The target is Inosine-5'-monophosphate dehydrogenase, from Clostridia.

Target sequence: MILARDIMTTDVVVVHPDDRVGDVVQLFVQEGVTSAVVIDKEGKIKGIITDGDIMAAVRQRRPVFVDLFNSLFVLEDNNDLTTKVQFLTPRPVKDIMTRRVIAVGEDASIAEIAGLMTDHKIKQVPVVREGQLIGLVRRHDIVQAVARNAT
Starting antibody: VH: QVQLVQSGGEVKKPGASVKVSCKASGYTFTKHAISWVRQAPGQGLEWMGWIRPQYGDTNYEQKFQGRVTMTTDTSTGTAYMELRSLTSDDTAVYYCAREPKLTPLYWLYIVMDVWGQGTTVTVSS VL: DIQLTQSPDSLAVSLGERATINCKSSQSLLIFVKRKNSLAWYQQKPGQPPKLLIYWADTRESGVPDRFSGSGSGTDFTLTISSLQAEDVAVYYCQQYFSDPDTFGGGTKVDIK

A model of the two together, with the target as the first chain:
Amino acid sequence: MILARDIMTTDVVVVHPDDRVGDVVQLFVQEGVTSAVVIDKEGKIKGIITDGDIMAAVRQRRPVFVDLFNSLFVLEDNNDLTTKVQFLTPRPVKDIMTRRVIAVGEDASIAEIAGLMTDHKIKQVPVVREGQLIGLVRRHDIVQAVARNAT
Amino acid sequence: QVQLVQSGGEVKKPGASVKVSCKASGYTFTKHAISWVRQAPGQGLEWMGWIRPQYGDTNYEQKFQGRVTMTTDTSTGTAYMELRSLTSDDTAVYYCAREPKLTPLYWLYIVMDVWGQGTTVTVSS
Amino acid sequence: DIQLTQSPDSLAVSLGERATINCKSSQSLLIFVKRKNSLAWYQQKPGQPPKLLIYWADTRESGVPDRFSGSGSGTDFTLTISSLQAEDVAVYYCQQYFSDPDTFGGGTKVDIK
Repeated sequence: MILARDIMTTDVVVVHPDDRVGDVVQLFVQEGVTSAVVIDKEGKIKGIITDGDIMAAVRQRRPVFVDLFNSLFVLEDNNDLTTKVQFLTPRPVKDIMTRRVIAVGEDASIAEIAGLMTDHKIKQVPVVREGQLIGLVRRHDIVQAVARNAT
Repeated sequence: QVQLVQSGGEVKKPGASVKVSCKASGYTFTKHAISWVRQAPGQGLEWMGWIRPQYGDTNYEQKFQGRVTMTTDTSTGTAYMELRSLTSDDTAVYYCAREPKLTPLYWLYIVMDVWGQGTTVTVSS
Repeated sequence: DIQLTQSPDSLAVSLGERATINCKSSQSLLIFVKRKNSLAWYQQKPGQPPKLLIYWADTRESGVPDRFSGSGSGTDFTLTISSLQAEDVAVYYCQQYFSDPDTFGGGTKVDIK
């Protein structure tokens, strides 16, 4: 039986609830990812922050986006540029993150994880041990594991 | 050069208050939390709490809740710790200490990389 | 609260010899995805404030001599002074920053034999 701990990646992109959204955007660009698991100093999951959460926080002001690799640079109107950058940079992750996280224990089967992904329409599932994040299973990890065992 | 310079020693009577200052220099004051730690004569180290100058938020050890107030003046780069309702058990050297800056890829919580010289507070009748 | 127990309470070591100080935590200090233990070591000489030596259990602070090293994981940690020097006479403290409140070990006094 193939378990979460057998296929999970332990190299998980993580951030802290008090990290600034501007820094998270830079991290997403640097790591080539669209999401990060939010953990506290004990390694316990507090949420997930996604590019969708960031876009939702920005969208209420009809923004114009400029150059994401330096920082999120948002134009509400042409004369509000500096104010938009300042607005996003200091906001803490905890203010915009998704708090409800679907996670599994390390002994969860591939079938259980795949079911959760389908039922909840999620692409990845954090893996925990005693509440602490220990890894991440992505849809791709499941597909790879199935392919290896079919041959 | 990063340094923390504390106010001079004080002698207080039981029931009084003391306010210790901690002047920071050589770094961006608002980018680092300040912890306060005390040491009674011949004893070990006791963490009292921290303050983040950027937000003004604090986290106090339960033993000191209600008796301690930590503040900062960002215009002068100075942190303050006030301890009220002093007893002889509060006789100690009081240290301020800087925490490293938390960064997006690497965060350190409550490691004290730079310490002040200490302020002796003596509580006697 | 996480309790840290240091041993021994004191030790005497000849100049140039190895000193070993232990710190045991009442619970694991390991953050798995960071592969880091939230433990630090401090040196305190008489009449001086503490000085940070080691953080993340095994990372030497800038300017700290190579003879100081930290090791261990989970609940059991060690500070080693590979060749004791006269200036190393001090009290050594471990500290956890895994969970609030921060706590310190009781200290280990190191003297020259």

Every statement about binding here, structures and outcomes alike, rests on computed predictions, not on measurements.

Problem: Call the starting antibody the parent, with VH as HC, VL as LC, and residues numbered straight along each chain. Rate LC L30H/V33Y, two swaps in CDR-L1, as positive, negative or null for affinity.

Solution: Strongly negative, most likely. In the parent, LC V33 packs on the target's strand residues L133 and I134. Y33 still meets L133 and adds V14 and I39, but loses I134. Position 30 keeps its backbone H-bond to Q132, while LC S99 loses its H-bond to E42. Tyrosine's bulk and polar hydroxyl may suit this greasy patch poorly, though the two swaps are not separated. The parent stays.

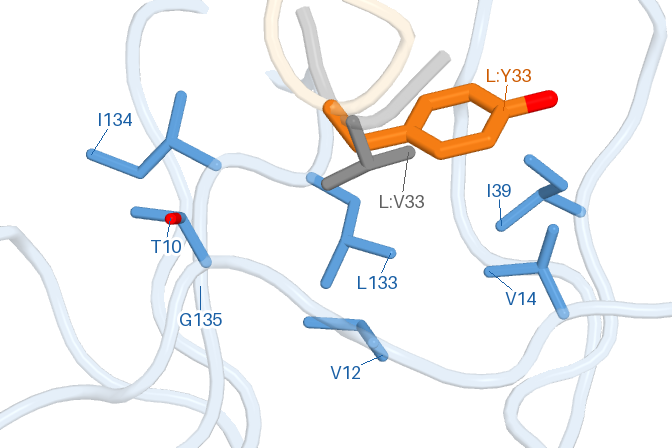
LC V33Y beside target residues V14, I39, L133 and I134, with the old side chain gray, the new one orange and the target blue. Each close-up shows one of several predicted models, with close polar atoms joined by dashes; only those that persist from model to model count as bonds in the text.

Problem: State how HC L105Y, in CDR-H3, alters the interaction between the binder and the target.

Solution: The interaction is predicted to be greatly diminished. L105 packs on L27, a helix residue of the target. With Y105 the model finds no docking it trusts, so there are no new contacts to compare. A likely reason is that a larger, more polar ring replaces a compact greasy side chain against leucine. The parent stays.

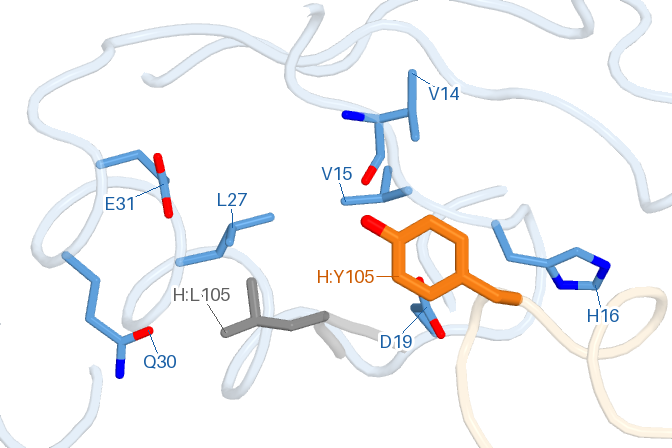
HC L105Y, laid onto the earlier design's pose, near target residues H16, D19 and L27.

Problem: Would you expect LC F98Q, in CDR-L3, to loosen this binder's hold on the target?

Solution: Yes, the predicted hold loosens badly. F98 packs on E42, in a target loop. The variant has no reliable predicted docking, so that contact cannot be counted on. Glutamine is polar and lacks the aromatic ring, which probably leaves less packing surface here. The parent stays.

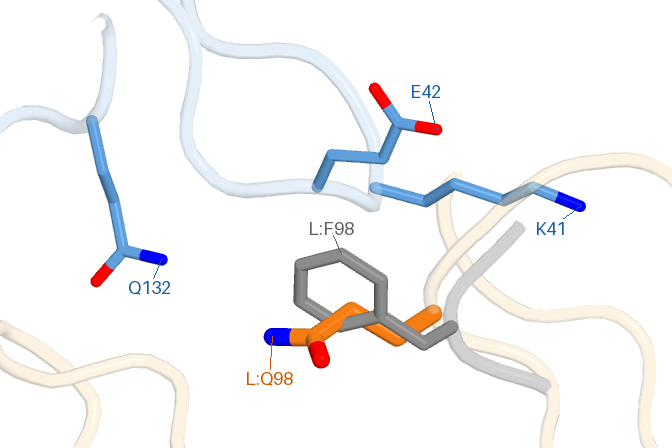
LC F98Q near target residues K41, E42 and Q132.

Problem: Weaker or stronger: the binder with HC W107S/LC F98L, one swap in each chain's third CDR?

Solution: Much weaker, by prediction. HC W107 packs on H16, I39 and K41; S107 keeps only H16. LC L98 still packs on E42, as F98 does, and HC I110 picks up K41. Both swaps shrink an aromatic side chain, and the lost bulk may be the cost, but this variant cannot say which swap matters more. The parent stays.

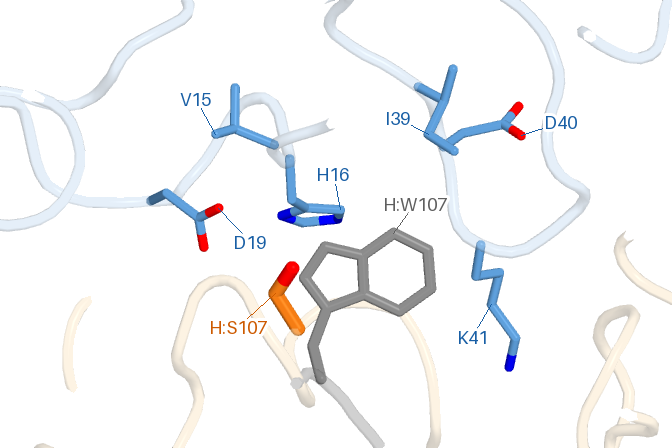
HC W107S near target residues H16, I39, D40 and K41.

Problem: Rate LC F32Y, in CDR-L1, as positive, negative or null for affinity.

Solution: Positive, most likely. F32 packs on I134 and makes a backbone H-bond to Q132. Y32 keeps both and also packs on R129 and Q132. The broader packing along this strand may account for the gain. F32Y is carried forward, and the parent now has Y32.

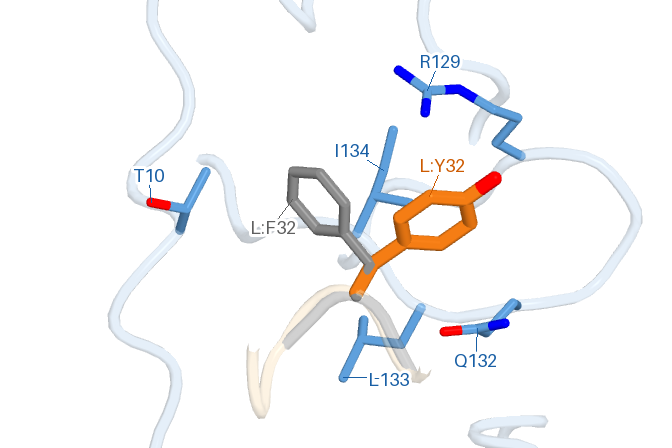
LC F32Y near target residues R129, Q132, L133 and I134.

Problem: State how LC F98A alters the interaction between the binder and the target.

Solution: It is predicted to diminish the interaction severely. F98's packing on E42 has no dependable replacement, because the model cannot place the variant with confidence. Alanine is far smaller than phenylalanine, so lost packing surface is the plain inference. The parent stays.

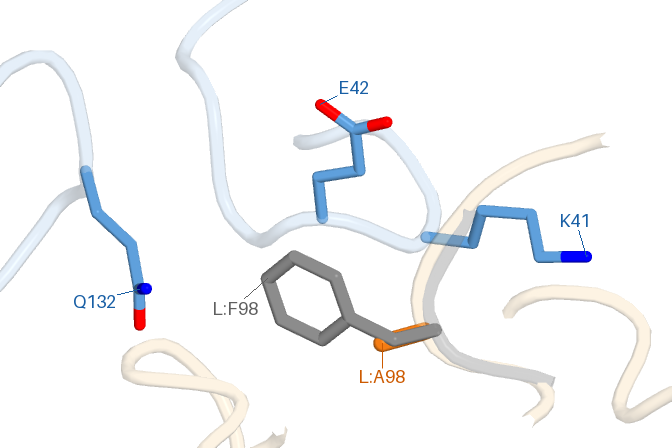
LC F98A, laid onto the earlier design's pose, near target residues K41, E42 and Q132.

Problem: Would you expect LC D100A, at the other end of the same loop from the framework, to loosen this binder's hold on the target?

Solution: Yes, by a wide margin in the prediction. D100 forms a salt bridge with the target's K41. Alanine has no charge and cannot form one, and the variant's docking is no longer predicted with confidence. Losing that charge pair is the likely reason. The parent stays.

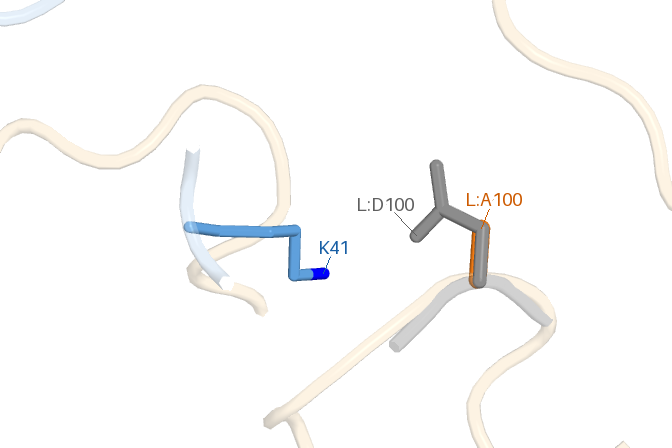
LC D100A, laid onto the earlier design's pose, near target residue K41.

Problem: Weaker or stronger: the binder with LC I31L, in CDR-L1?

Solution: Stronger, by prediction. I31 only grazes K41, G43 and Q132, and L31 grazes the same three plus E42. Next door, Y32 gains an H-bond to E130, while V33 loses its packing on I134. With one contact won and another lost, the contacts do not clearly explain the gain. I31L is carried forward, so the parent now has L31 and Y32.

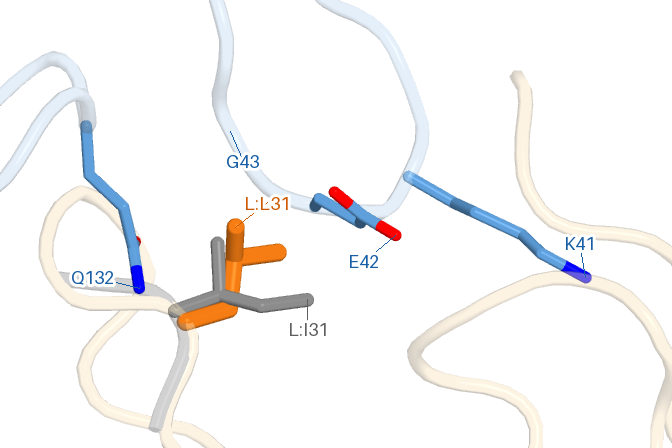
LC I31L near target residues K41, E42, G43 and Q132.

Problem: Rate HC Y106F, in CDR-H3, as positive, negative or null for affinity.

Solution: Null, most likely. Y106 has no lasting contact with the target. F106 gains an H-bond to D19, but through its backbone rather than its ring. The swap only removes a hydroxyl that was not holding the target, which may be why so little changes. The parent stays.

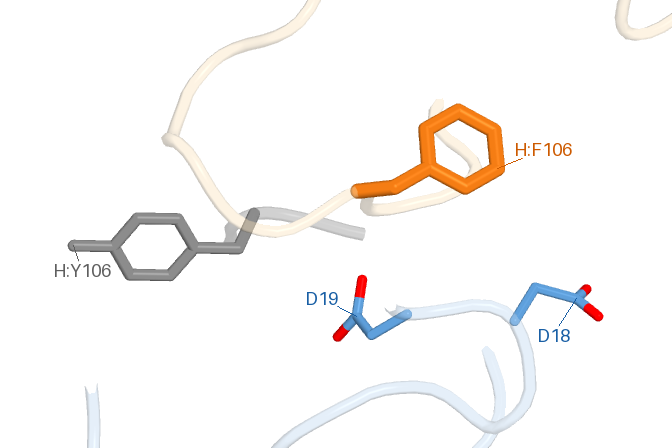
HC Y106F near target residues D18 and D19, with the old binder laid onto the new pose.

Problem: State how LC Y32I alters the interaction between the binder and the target.

Solution: It leaves the predicted interaction about unaltered. Y32 packs on R129, Q132 and I134, and has an H-bond to E130 as well as its backbone H-bond to Q132. I32 gives up R129 and E130 but keeps the rest, and LC K34 now packs on V14. The greasy packing that both side chains share may be what counts most. The parent stays, with Y32.

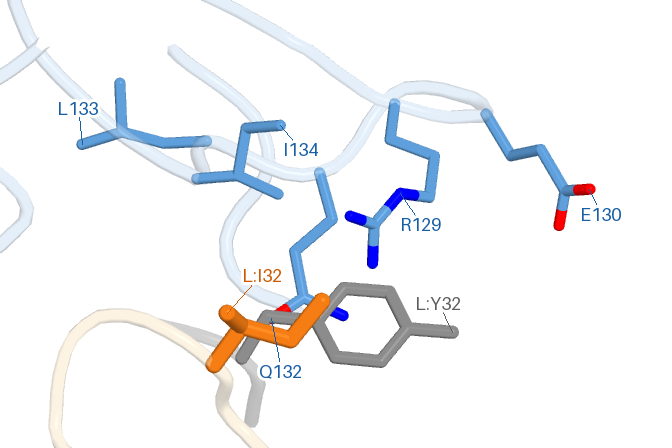
LC Y32I near target residues R129, E130, Q132 and I134.

Problem: Would you expect HC K31D/LC V33I, a charge reversal in CDR-H1 and a slightly larger side chain in CDR-L1, to loosen this binder's hold on the target?

Solution: No, the predicted hold tightens. HC K31 has no lasting contact, while D31 lightly touches R20, whose charge is opposite. LC V33 packs on L133; I33 packs on V12, L133 and I134. Isoleucine's extra bulk may fill the greasy patch better, but the swaps came together, so neither can claim the gain. Both are carried forward: the parent now has HC D31 and LC L31, Y32 and I33.

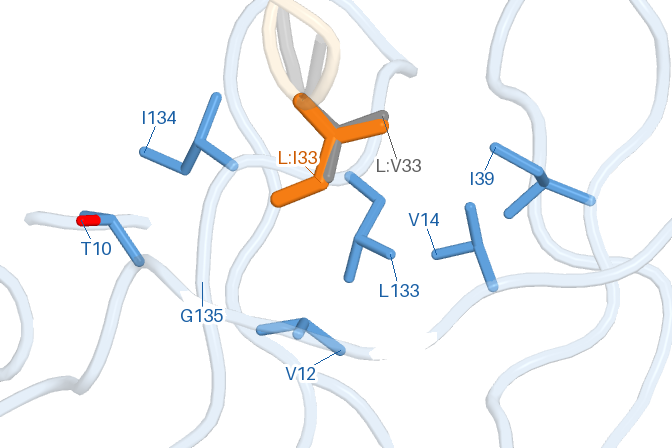
LC V33I near target residues V12, V14, L133 and I134.

Problem: Weaker or stronger: the binder with HC Y109H, in CDR-H3?

Solution: Neither; the prediction is about level. Y109 packs on the target's H16, and H109 makes no lasting contact. Losing that packing costs little, so it probably contributes little in the parent. The parent stays.

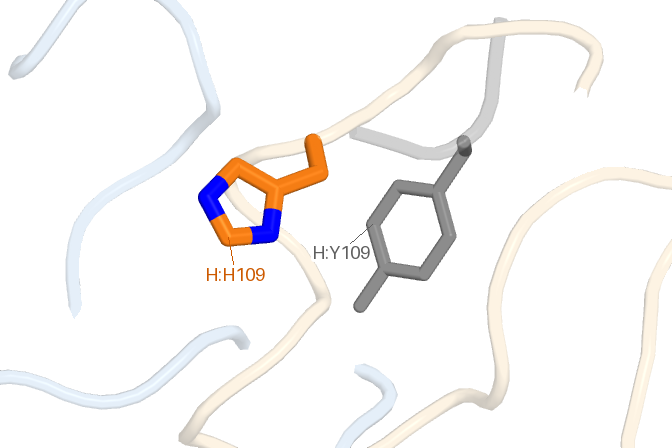
HC Y109H, with the old binder laid onto the new pose and no target residue close enough to be drawn.

Problem: Rate HC Q54I/K101R, in CDR-H2 and CDR-H3, as positive, negative or null for affinity.

Solution: Null, most likely. I54 packs on R20 just as Q54 does. K101 has no lasting contact, whereas R101 forms a salt bridge with D23 but also sits near R20, which carries the same charge. That attraction and repulsion may roughly cancel. The parent stays.

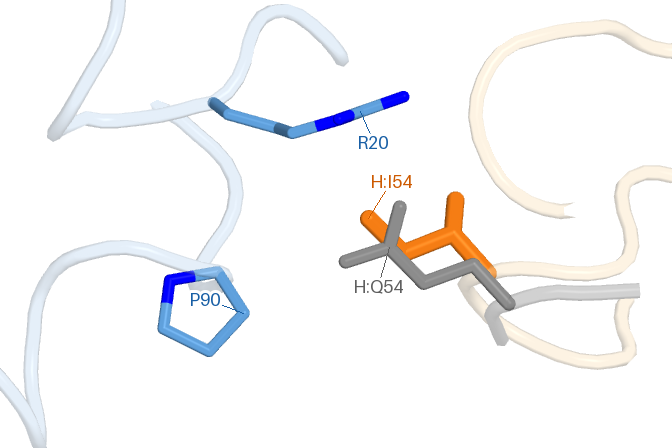
HC Q54I near target residues R20 and P90.

Problem: State how HC Q54I/LC L30F, in CDR-H2 and CDR-L1, alters the interaction between the binder and the target.

Solution: It leaves the predicted interaction about unaltered. I54 keeps R20 and adds packing on P90, and HC W107 adds D40. LC F30 keeps the backbone H-bond to Q132 that L30 makes. The contacts do not show why the additions bring no gain. The parent stays.

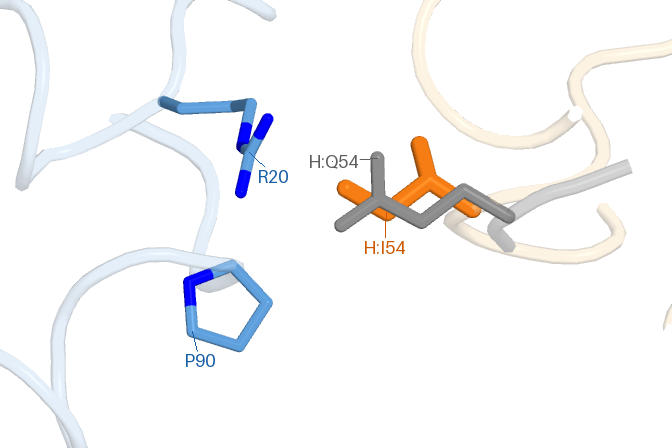
HC Q54I, from the variant that also has LC L30F, near target residues R20 and P90.

Problem: Would you expect LC Y32R to loosen this binder's hold on the target?

Solution: Yes, severely, by prediction. Y32 packs on R129, E130, Q132 and I134, with H-bonds to E130 and, through its backbone, to Q132. For R32 the model offers no docking it can stand behind. Arginine brings a positive charge to a spot beside the target's own R129 and greasy I134, a probable mismatch. The parent stays.

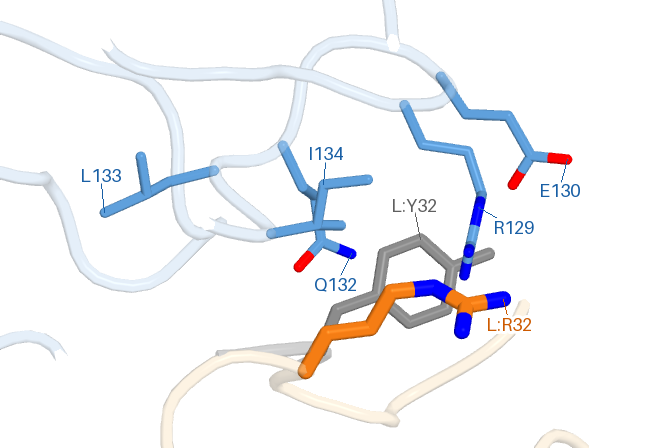
LC Y32R, laid onto the earlier design's pose, near target residues R129, E130, Q132 and I134.

Problem: Weaker or stronger: the binder with LC I33G?

Solution: Much weaker, by prediction. I33 packs on V12, L133 and I134. Glycine has no side chain to pack with, and the docking is no longer predicted reliably. The empty space left in a greasy patch is the likely reason. The parent stays.

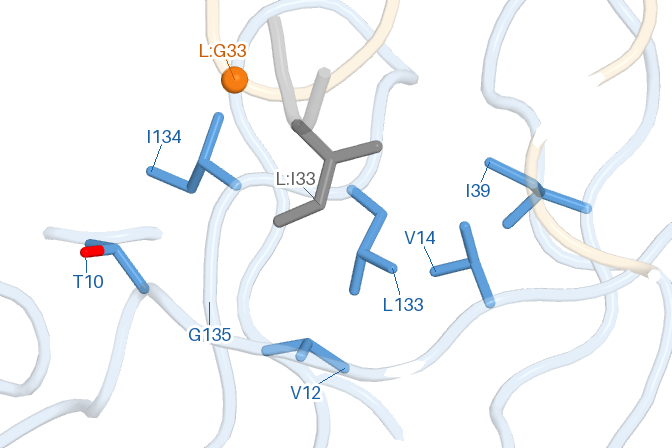
LC I33G, laid onto the earlier design's pose, near target residues V12, L133 and I134.

Problem: Rate HC W107S/LC S99K, in CDR-H3 and CDR-L3, as positive, negative or null for affinity.

Solution: Null, most likely. W107 packs on V14, H16 and I39, while S107 just brushes H16. LC S99 packs on E42 and has an H-bond to it; K99 keeps only the packing. Lysine's charge, opposite to E42's, may offset some of the loss, but the pair is not separated. The parent stays.

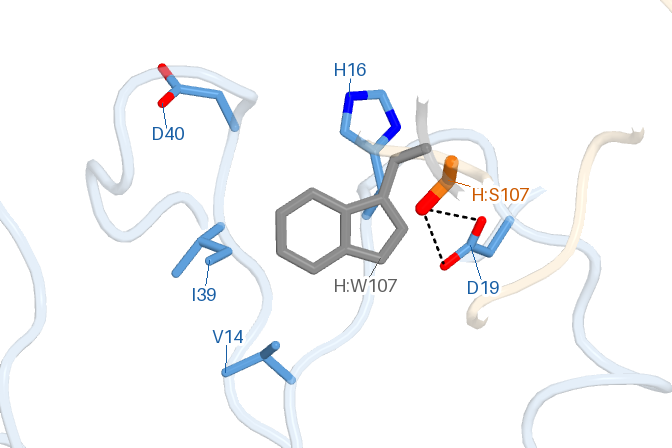
HC W107S near target residues V14, H16, I39 and D40.

The last parent is the overall best, predicted to be far better than the starting antibody. It has four swaps: HC K31D and LC I31L, F32Y and V33I.

Final design: VH: QVQLVQSGGEVKKPGASVKVSCKASGYTFTDHAISWVRQAPGQGLEWMGWIRPQYGDTNYEQKFQGRVTMTTDTSTGTAYMELRSLTSDDTAVYYCAREPKLTPLYWLYIVMDVWGQGTTVTVSS VL: DIQLTQSPDSLAVSLGERATINCKSSQSLLLYIKRKNSLAWYQQKPGQPPKLLIYWADTRESGVPDRFSGSGSGTDFTLTISSLQAEDVAVYYCQQYFSDPDTFGGGTKVDIK

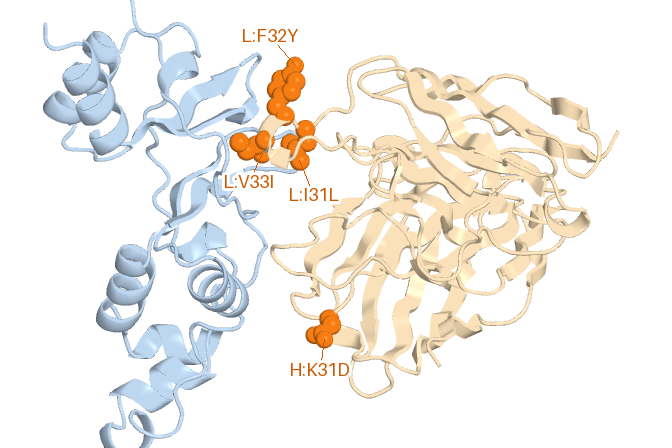
The whole final complex, with the target pale blue, the binder pale orange and the side chains that differ from the start shown as orange spheres.

What does this target want from a binder? The predictions favor a greasy, mid-sized side chain at LC 33, against V12, L133 and I134. Glycine fares badly there, and so does tyrosine, though it came with L30H. Isoleucine looks good, but it arrived with HC K31D. At LC 32, tyrosine and isoleucine do about equally well, and arginine should be avoided. Leucine is favored at LC 31, for reasons the contacts leave open.

Around the loop at K41 and E42, the predictions favor keeping phenylalanine at LC 98: glutamine and alanine both fail, and leucine fails alongside HC W107S. They also favor a negative charge at LC 100 to pair with K41. On the heavy chain, leucine is preferred to tyrosine at HC 105, and aspartate at HC 31 may help near R20.

Other positions look more forgiving. HC 106 and HC 109 accept their single swaps with little change, as does HC 54 in two pairs. HC W107S is tolerated with LC S99K but not with LC F98L, so its own cost is unsettled. Some contacts in the final model were never tested, including the HC R52 salt bridge with D18, the HC Y55 H-bond to the backbone of P90 and the LC R35 H-bond to T10. Keeping them is the cautious choice.